# Side-chain changes in a minibinder for an Acinetobacter DUF551 domain-containing protein

Target sequence: MMVNERNSFAAFLKTKGIVKIDWNSLGVITNVVREAGCSLGYNDLELMQEVWEAKTQAMPTWISVKDEEPPADTMVLICWSESPDIQPEIDYMTCDEDLNHFWANYDNDPPSHWMYFHKVPKESGAEQ

Starting binder: QIEEIIEEFINELNMTWEEWIEYLMYRFLERLLERIRRGGPGSEQAREMLEMLLEMLREMRAQ

All structures and binding effects described here were computed, not measured.

## Contacts with target Lys55 and Phe117

With the binder change Asn14→Glu, binding was predicted to be comparable to that of the starting design, which remained the incumbent. This loop residue traded a hydrogen bond to target Lys55 for a salt bridge, and binder Ile5 gained contact with target Lys16, with no evident net benefit.

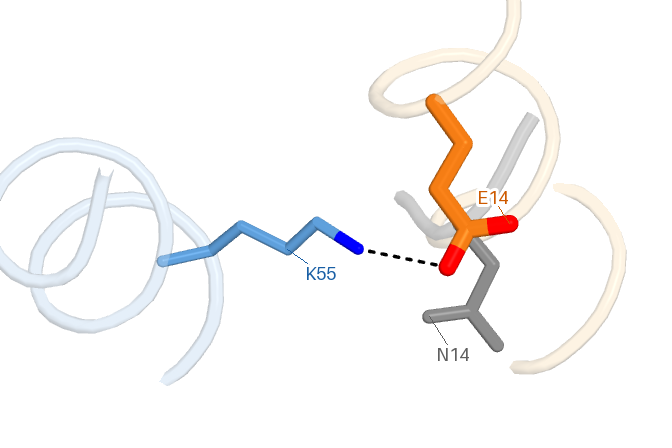
Asn14→Glu beside target Lys55, with the old side chain gray, the new one orange and target residues blue. These views use one predicted model apiece and draw its polar contacts as dashes; the text goes by what most predictions agree on, which may be fewer bonds.

Met25→Phe was expected to come out behind the incumbent and was dropped. Binder Met25, in helix 2, had rested against target Ile90 and Phe117, whereas the mutant could not be placed reliably. A rigid ring may fit less readily there than flexible methionine.

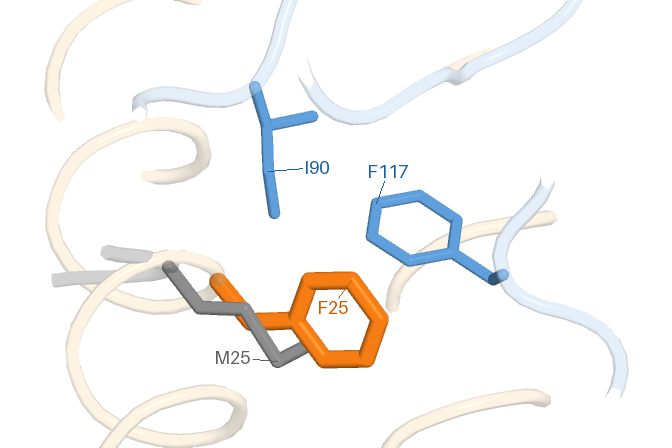
Met25→Phe with target Ile90 and Phe117.

In the Asn14→Ser/Met56→Ser mutant, modelled binding was about as strong as in the incumbent, which was retained. Binder Ser14 only grazed target Lys55. In helix 3, Met56 had packed against target Met75, Phe117 and His118, while serine scarcely reached Met75. Neither original side chain seemed essential in this pose.

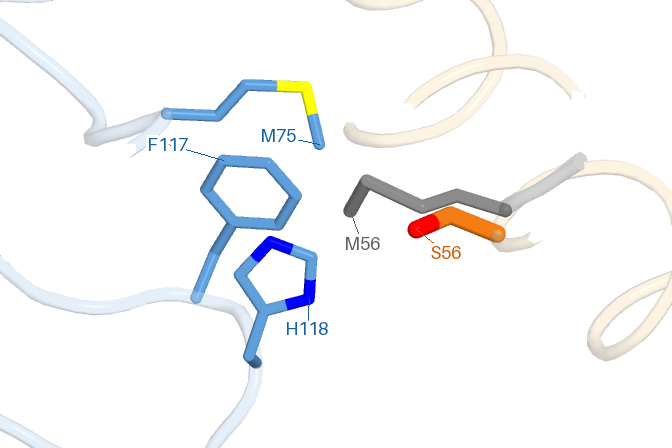
Met56→Ser with target Met75, Phe117 and His118.

## Around target Tyr106 and Pro88

Arg31→Lys was predicted to be favorable for binding and was carried forward. In binder helix 2, arginine had both packed against and hydrogen-bonded to target Tyr106. Lysine kept the hydrogen bond but leaned on target Asn105, while binder Phe9 lost contact with target Met48. The slimmer cationic side chain may have suited this polar loop better.

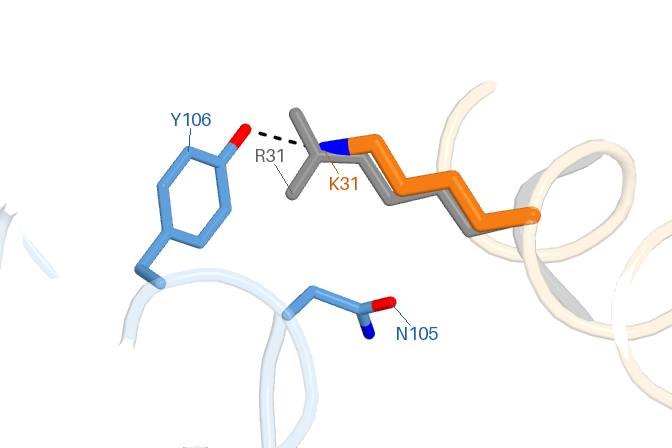
Arg31→Lys with target Asn105 and Tyr106, the old binder laid onto the new pose.

With Phe9→Trp/Leu24→Gln, binding was computed to be better, and this mutant became the incumbent. The pose shifted. In helix 1, Phe9 had lain against target Phe12 and Trp52, but tryptophan met Asp85, Gln87 and Pro88. In helix 2, Leu24 had touched target Pro88 and Ile90; glutamine kept Ile90 and hydrogen-bonded to Gln87.

Binder Ile2 left target Asp44 for Trp62 and Ser81, forming a backbone hydrogen bond to Trp62. Binder Ile6 and Glu8 lost target Met48 and Lys16, respectively. A broad ring against proline and an amide beside glutamine were both plausible gains, but their contributions could not be separated.

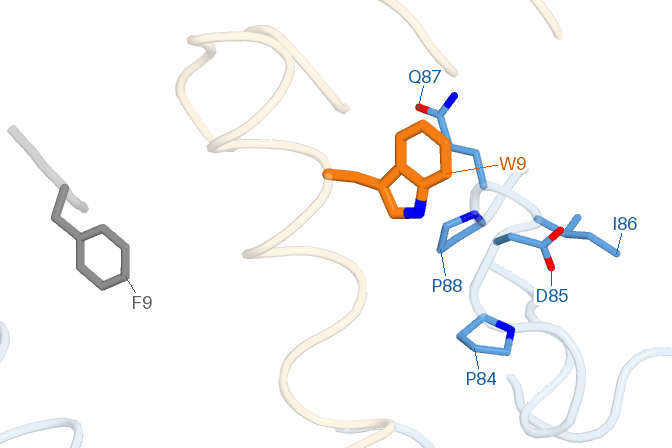
Phe9→Trp with target Pro84 through Pro88, the old binder laid onto the new pose.

## Helix 3 and the start of helix 1

Leu53→Lys/Glu59→Met was expected to fall far behind the incumbent and was discarded. In helix 3, binder Leu53 had packed against target Met75, while Glu59 had no consistent partner. No dependable pose emerged. Placing a charge against a hydrophobic surface was a plausible cause, although neither change was tried alone.

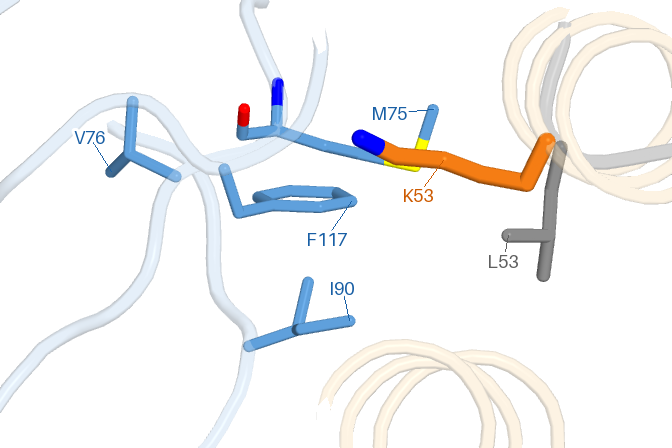
Leu53→Lys with target Met75, Val76, Ile90 and Phe117, the mutant laid onto the earlier design's pose.

In the Glu7→Gln mutant, predicted binding was weaker than in the incumbent, which stood. Neither side chain at this helix 1 position engaged the target steadily. Binder Ile5 lost target Pro88, and binder Arg35 lost its hydrogen bond to the target Ala104 backbone, but the local contacts did not explain why.

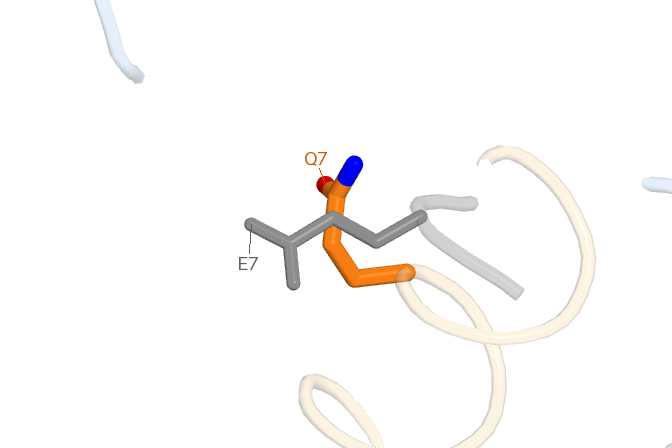
Glu7→Gln, with no target residue close enough to be drawn.

## The target surface from Met75 to Tyr106

Ile5→Glu/Lys31→Arg was computed to be unfavorable and was not kept. Binder Ile5, in helix 1, had packed against target Pro84 and Pro88; glutamate merely brushed Pro84. Arg31 preserved the salt bridge that Lys31 now made with target Glu89 and added a hydrogen bond to Tyr106. Binder Glu3 and Arg27 gained contacts, while Trp20 and Phe28 lost target Gln87 and Asp91, respectively. Both the reduced nonpolar packing and the reversal of an earlier gain may have mattered.

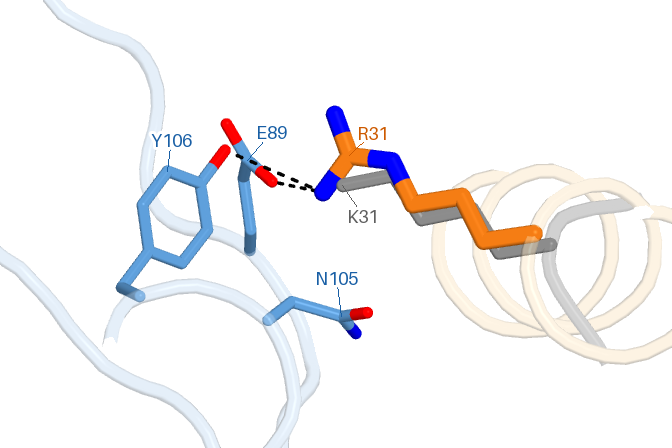
Lys31→Arg with target Glu89, Asn105 and Tyr106.

With Phe28→Tyr/Met49→Leu, binding was predicted to be far poorer, and the incumbent stayed. Binder Phe28, in helix 2, had contacted target Met75, Ile90, Asp91 and Tyr92. Met49, in helix 3, had covered target Asp73, Thr74, Met75 and Tyr92. The mutant's placement was uncertain; an added hydroxyl, a branched side chain or both may have disturbed this shared patch.

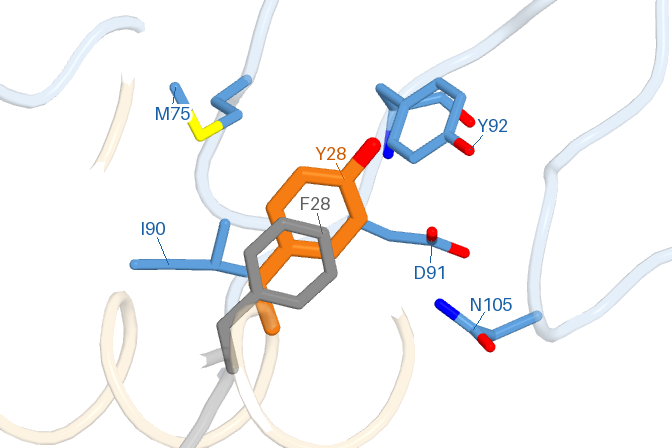
Phe28→Tyr with target Met75, Ile90, Asp91, Tyr92 and Asn105, the mutant laid onto the earlier design's pose.

Trp17→Phe/Lys31→Ile was expected to trail the incumbent and was set aside. In helix 2, Trp17 had rested on target Leu77 and Phe117, whereas the smaller phenylalanine met Met59. Binder Ile31 hardly touched target Asn105 and, being uncharged, could not pair with Glu89. Either change might have been responsible.

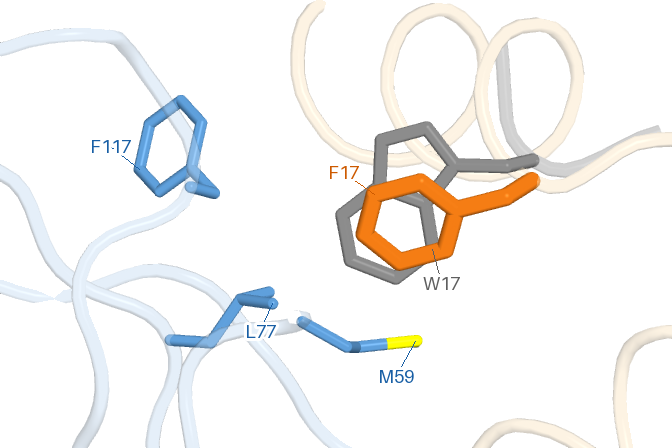
Trp17→Phe with target Met59, Leu77 and Phe117.

In the Trp9→Arg/Arg27→Thr mutant, modelled binding was weaker, leaving the incumbent in place. Arg9 gave up tryptophan's packing on target Gln87 and Pro88 and only skimmed Asp85. Thr27, in helix 2, lost a marginal contact with target Gln87. Binder Trp17 moved from target Phe117 to Met59, and binder Ile5 and Trp20 lost target Pro88 and Gln87, respectively. Removing the ring may have loosened the fit along this loop.

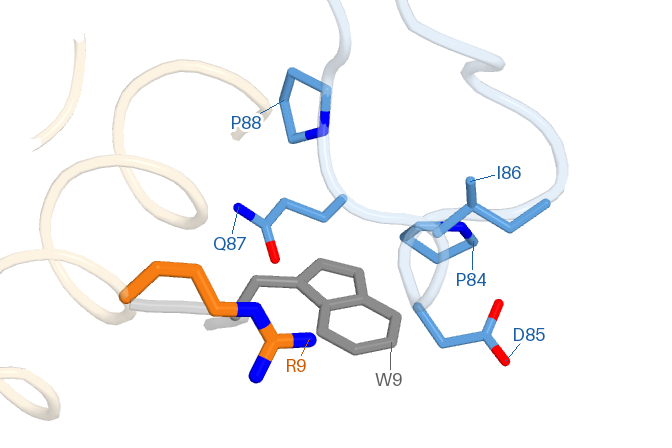
Trp9→Arg with target Pro84 through Pro88.

Glu3→Met/Leu13→Phe was predicted to be unfavorable and was dropped. Binder Glu3, in the N-terminal loop, and Leu13, in helix 1, had lightly touched target Trp62 and Gln87, respectively. Neither hydrophobic replacement found a steady partner. Binder Ile2 lost its Trp62 hydrogen bond and Ser81 contact, and Ile5 lost target Pro88, suggesting a less secure N-terminus.

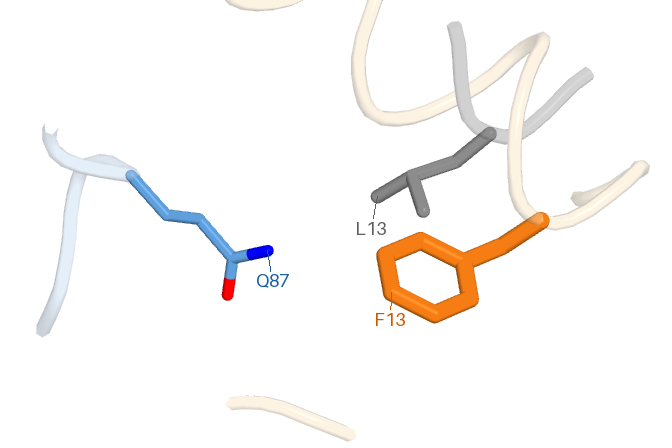
Leu13→Phe with target Gln87.

With Ile5→Trp/Lys31→Ile, binding was computed to be poorer, and the incumbent was kept. Binder Trp5 retained target Pro84 but not Pro88, so extra bulk brought no broader packing. Ile31 again forfeited the salt bridge to target Glu89. Binder Ile2 also lost its hydrogen bond to target Trp62, while Trp9 and Trp17 lost target Pro88 and Phe117, respectively.

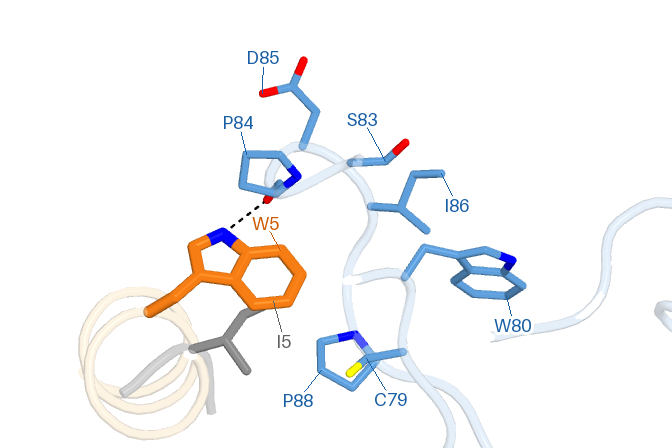
Ile5→Trp with target Cys79, Trp80, Ser83, Pro84, Asp85, Ile86 and Pro88.

## Along binder helix 2

Ile36→Val was expected to come out behind the incumbent and was not adopted. Neither residue made lasting contact with the target, although binder Trp9 lost target Pro88. The contacts offered no direct explanation.

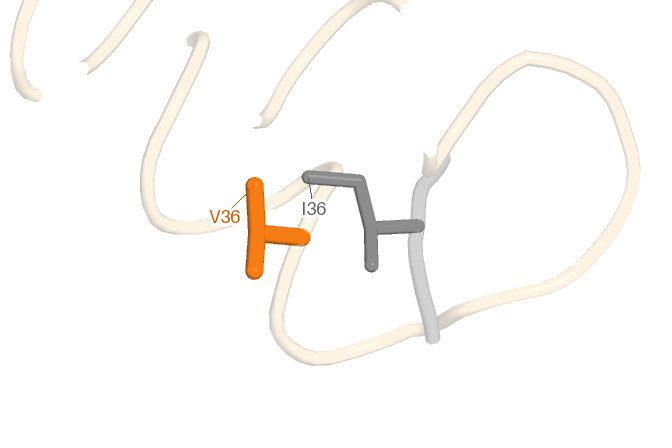
Ile36→Val, with no target residue close enough to be drawn.

In the Arg27→Gln/Phe28→Ser mutant, predicted binding was far weaker than in the incumbent, which was retained. No reliable pose was found. Binder Arg27 had only grazed target Gln87, whereas Phe28 had spanned target Met75, Ile90, Asp91 and Tyr92. Loss of the ring therefore seemed the likelier cause, though it was not isolated.

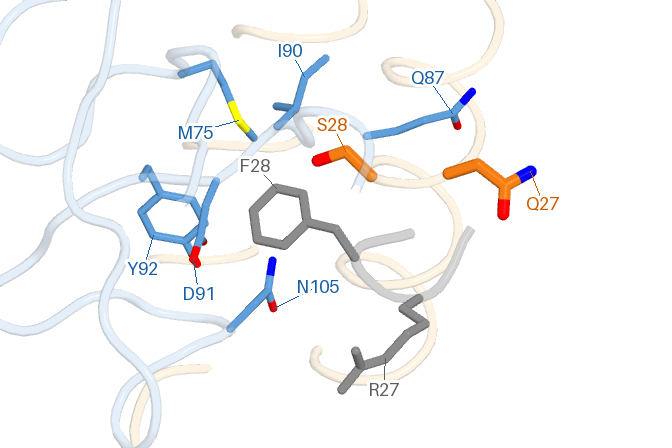
Arg27→Gln/Phe28→Ser with target Met75, Gln87, Ile90, Asp91, Tyr92 and Asn105.

Glu4→Ser/Trp17→Tyr was predicted to be favorable and was carried forward. Binder position 4, in the N-terminal loop, had no steady partner before or after. Tyr17 left tryptophan's site on target Leu77 and Phe117, hydrogen-bonded to His118 and its backbone, and packed along His118, Lys119, Val120 and Pro121. Binder Trp9 gained a hydrogen bond to the target Pro84 backbone, while Lys31 and Met52 gained target Asn105 and Val3, respectively. The tyrosine hydroxyl, absent from the earlier phenylalanine, may have helped, but a contribution from Ser4 could not be excluded.

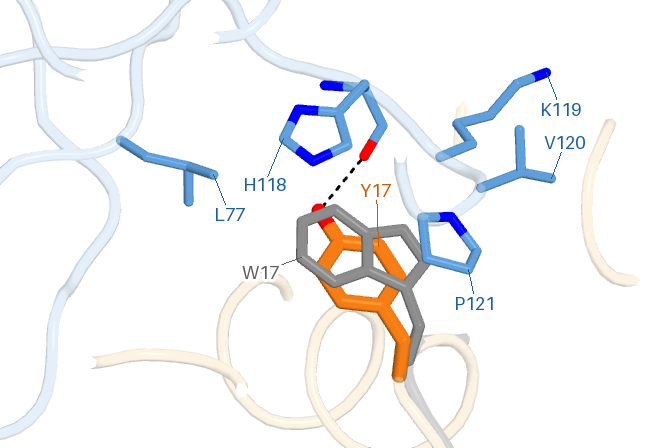
Trp17→Tyr with target Leu77 and His118 through Pro121, the old binder laid onto the new pose.

## The final interface

The best design carried Glu4→Ser/Phe9→Trp/Trp17→Tyr/Leu24→Gln/Arg31→Lys. It was predicted to bind far better than the starting design, with a confidently modelled interface.

Final binder: QIESIIEEWINELNMTYEEWIEYQMYRFLEKLLERIRRGGPGSEQAREMLEMLLEMLREMRAQ

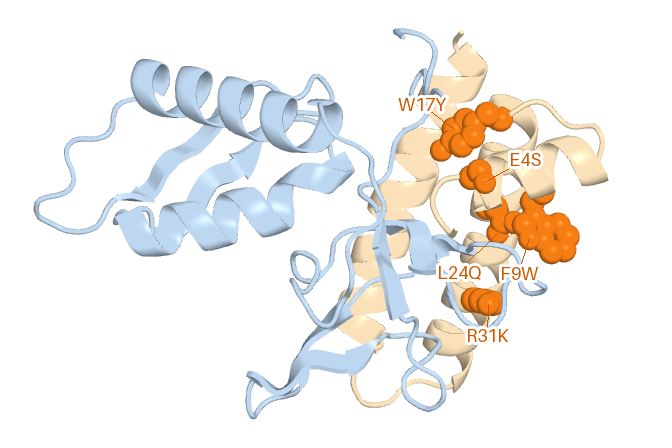
The final complex, with the target pale blue, the binder pale orange and side chains that differ from the start as orange spheres.

The predictions favored a hydrophobic center over target Met75, Ile90, Tyr92 and Phe117, supplied by binder Met25, Phe28, Met49 and Leu53. At the N-terminal end, they favored aliphatic Ile2, Ile5 and Ile6 around target Trp62, with the large ring of Trp9 against target Asp85 through Pro88. Binder Trp20 bridged target Leu77 and Pro88.

Around this center, the preferred design offered polar partners: binder Gln24 for target Gln87, Tyr17 for His118, Arg35 for the Ala104 backbone, and Lys31 for Glu89 and Tyr106.

The predictions argued against phenylalanine at binder position 25 and, from paired changes only, against replacing Phe28, placing charge at positions 5, 9 or 53, enlarging Ile5, or making position 31 hydrophobic. They also favored leaving Glu7 and Ile36 unchanged, although neither steadily touched the target.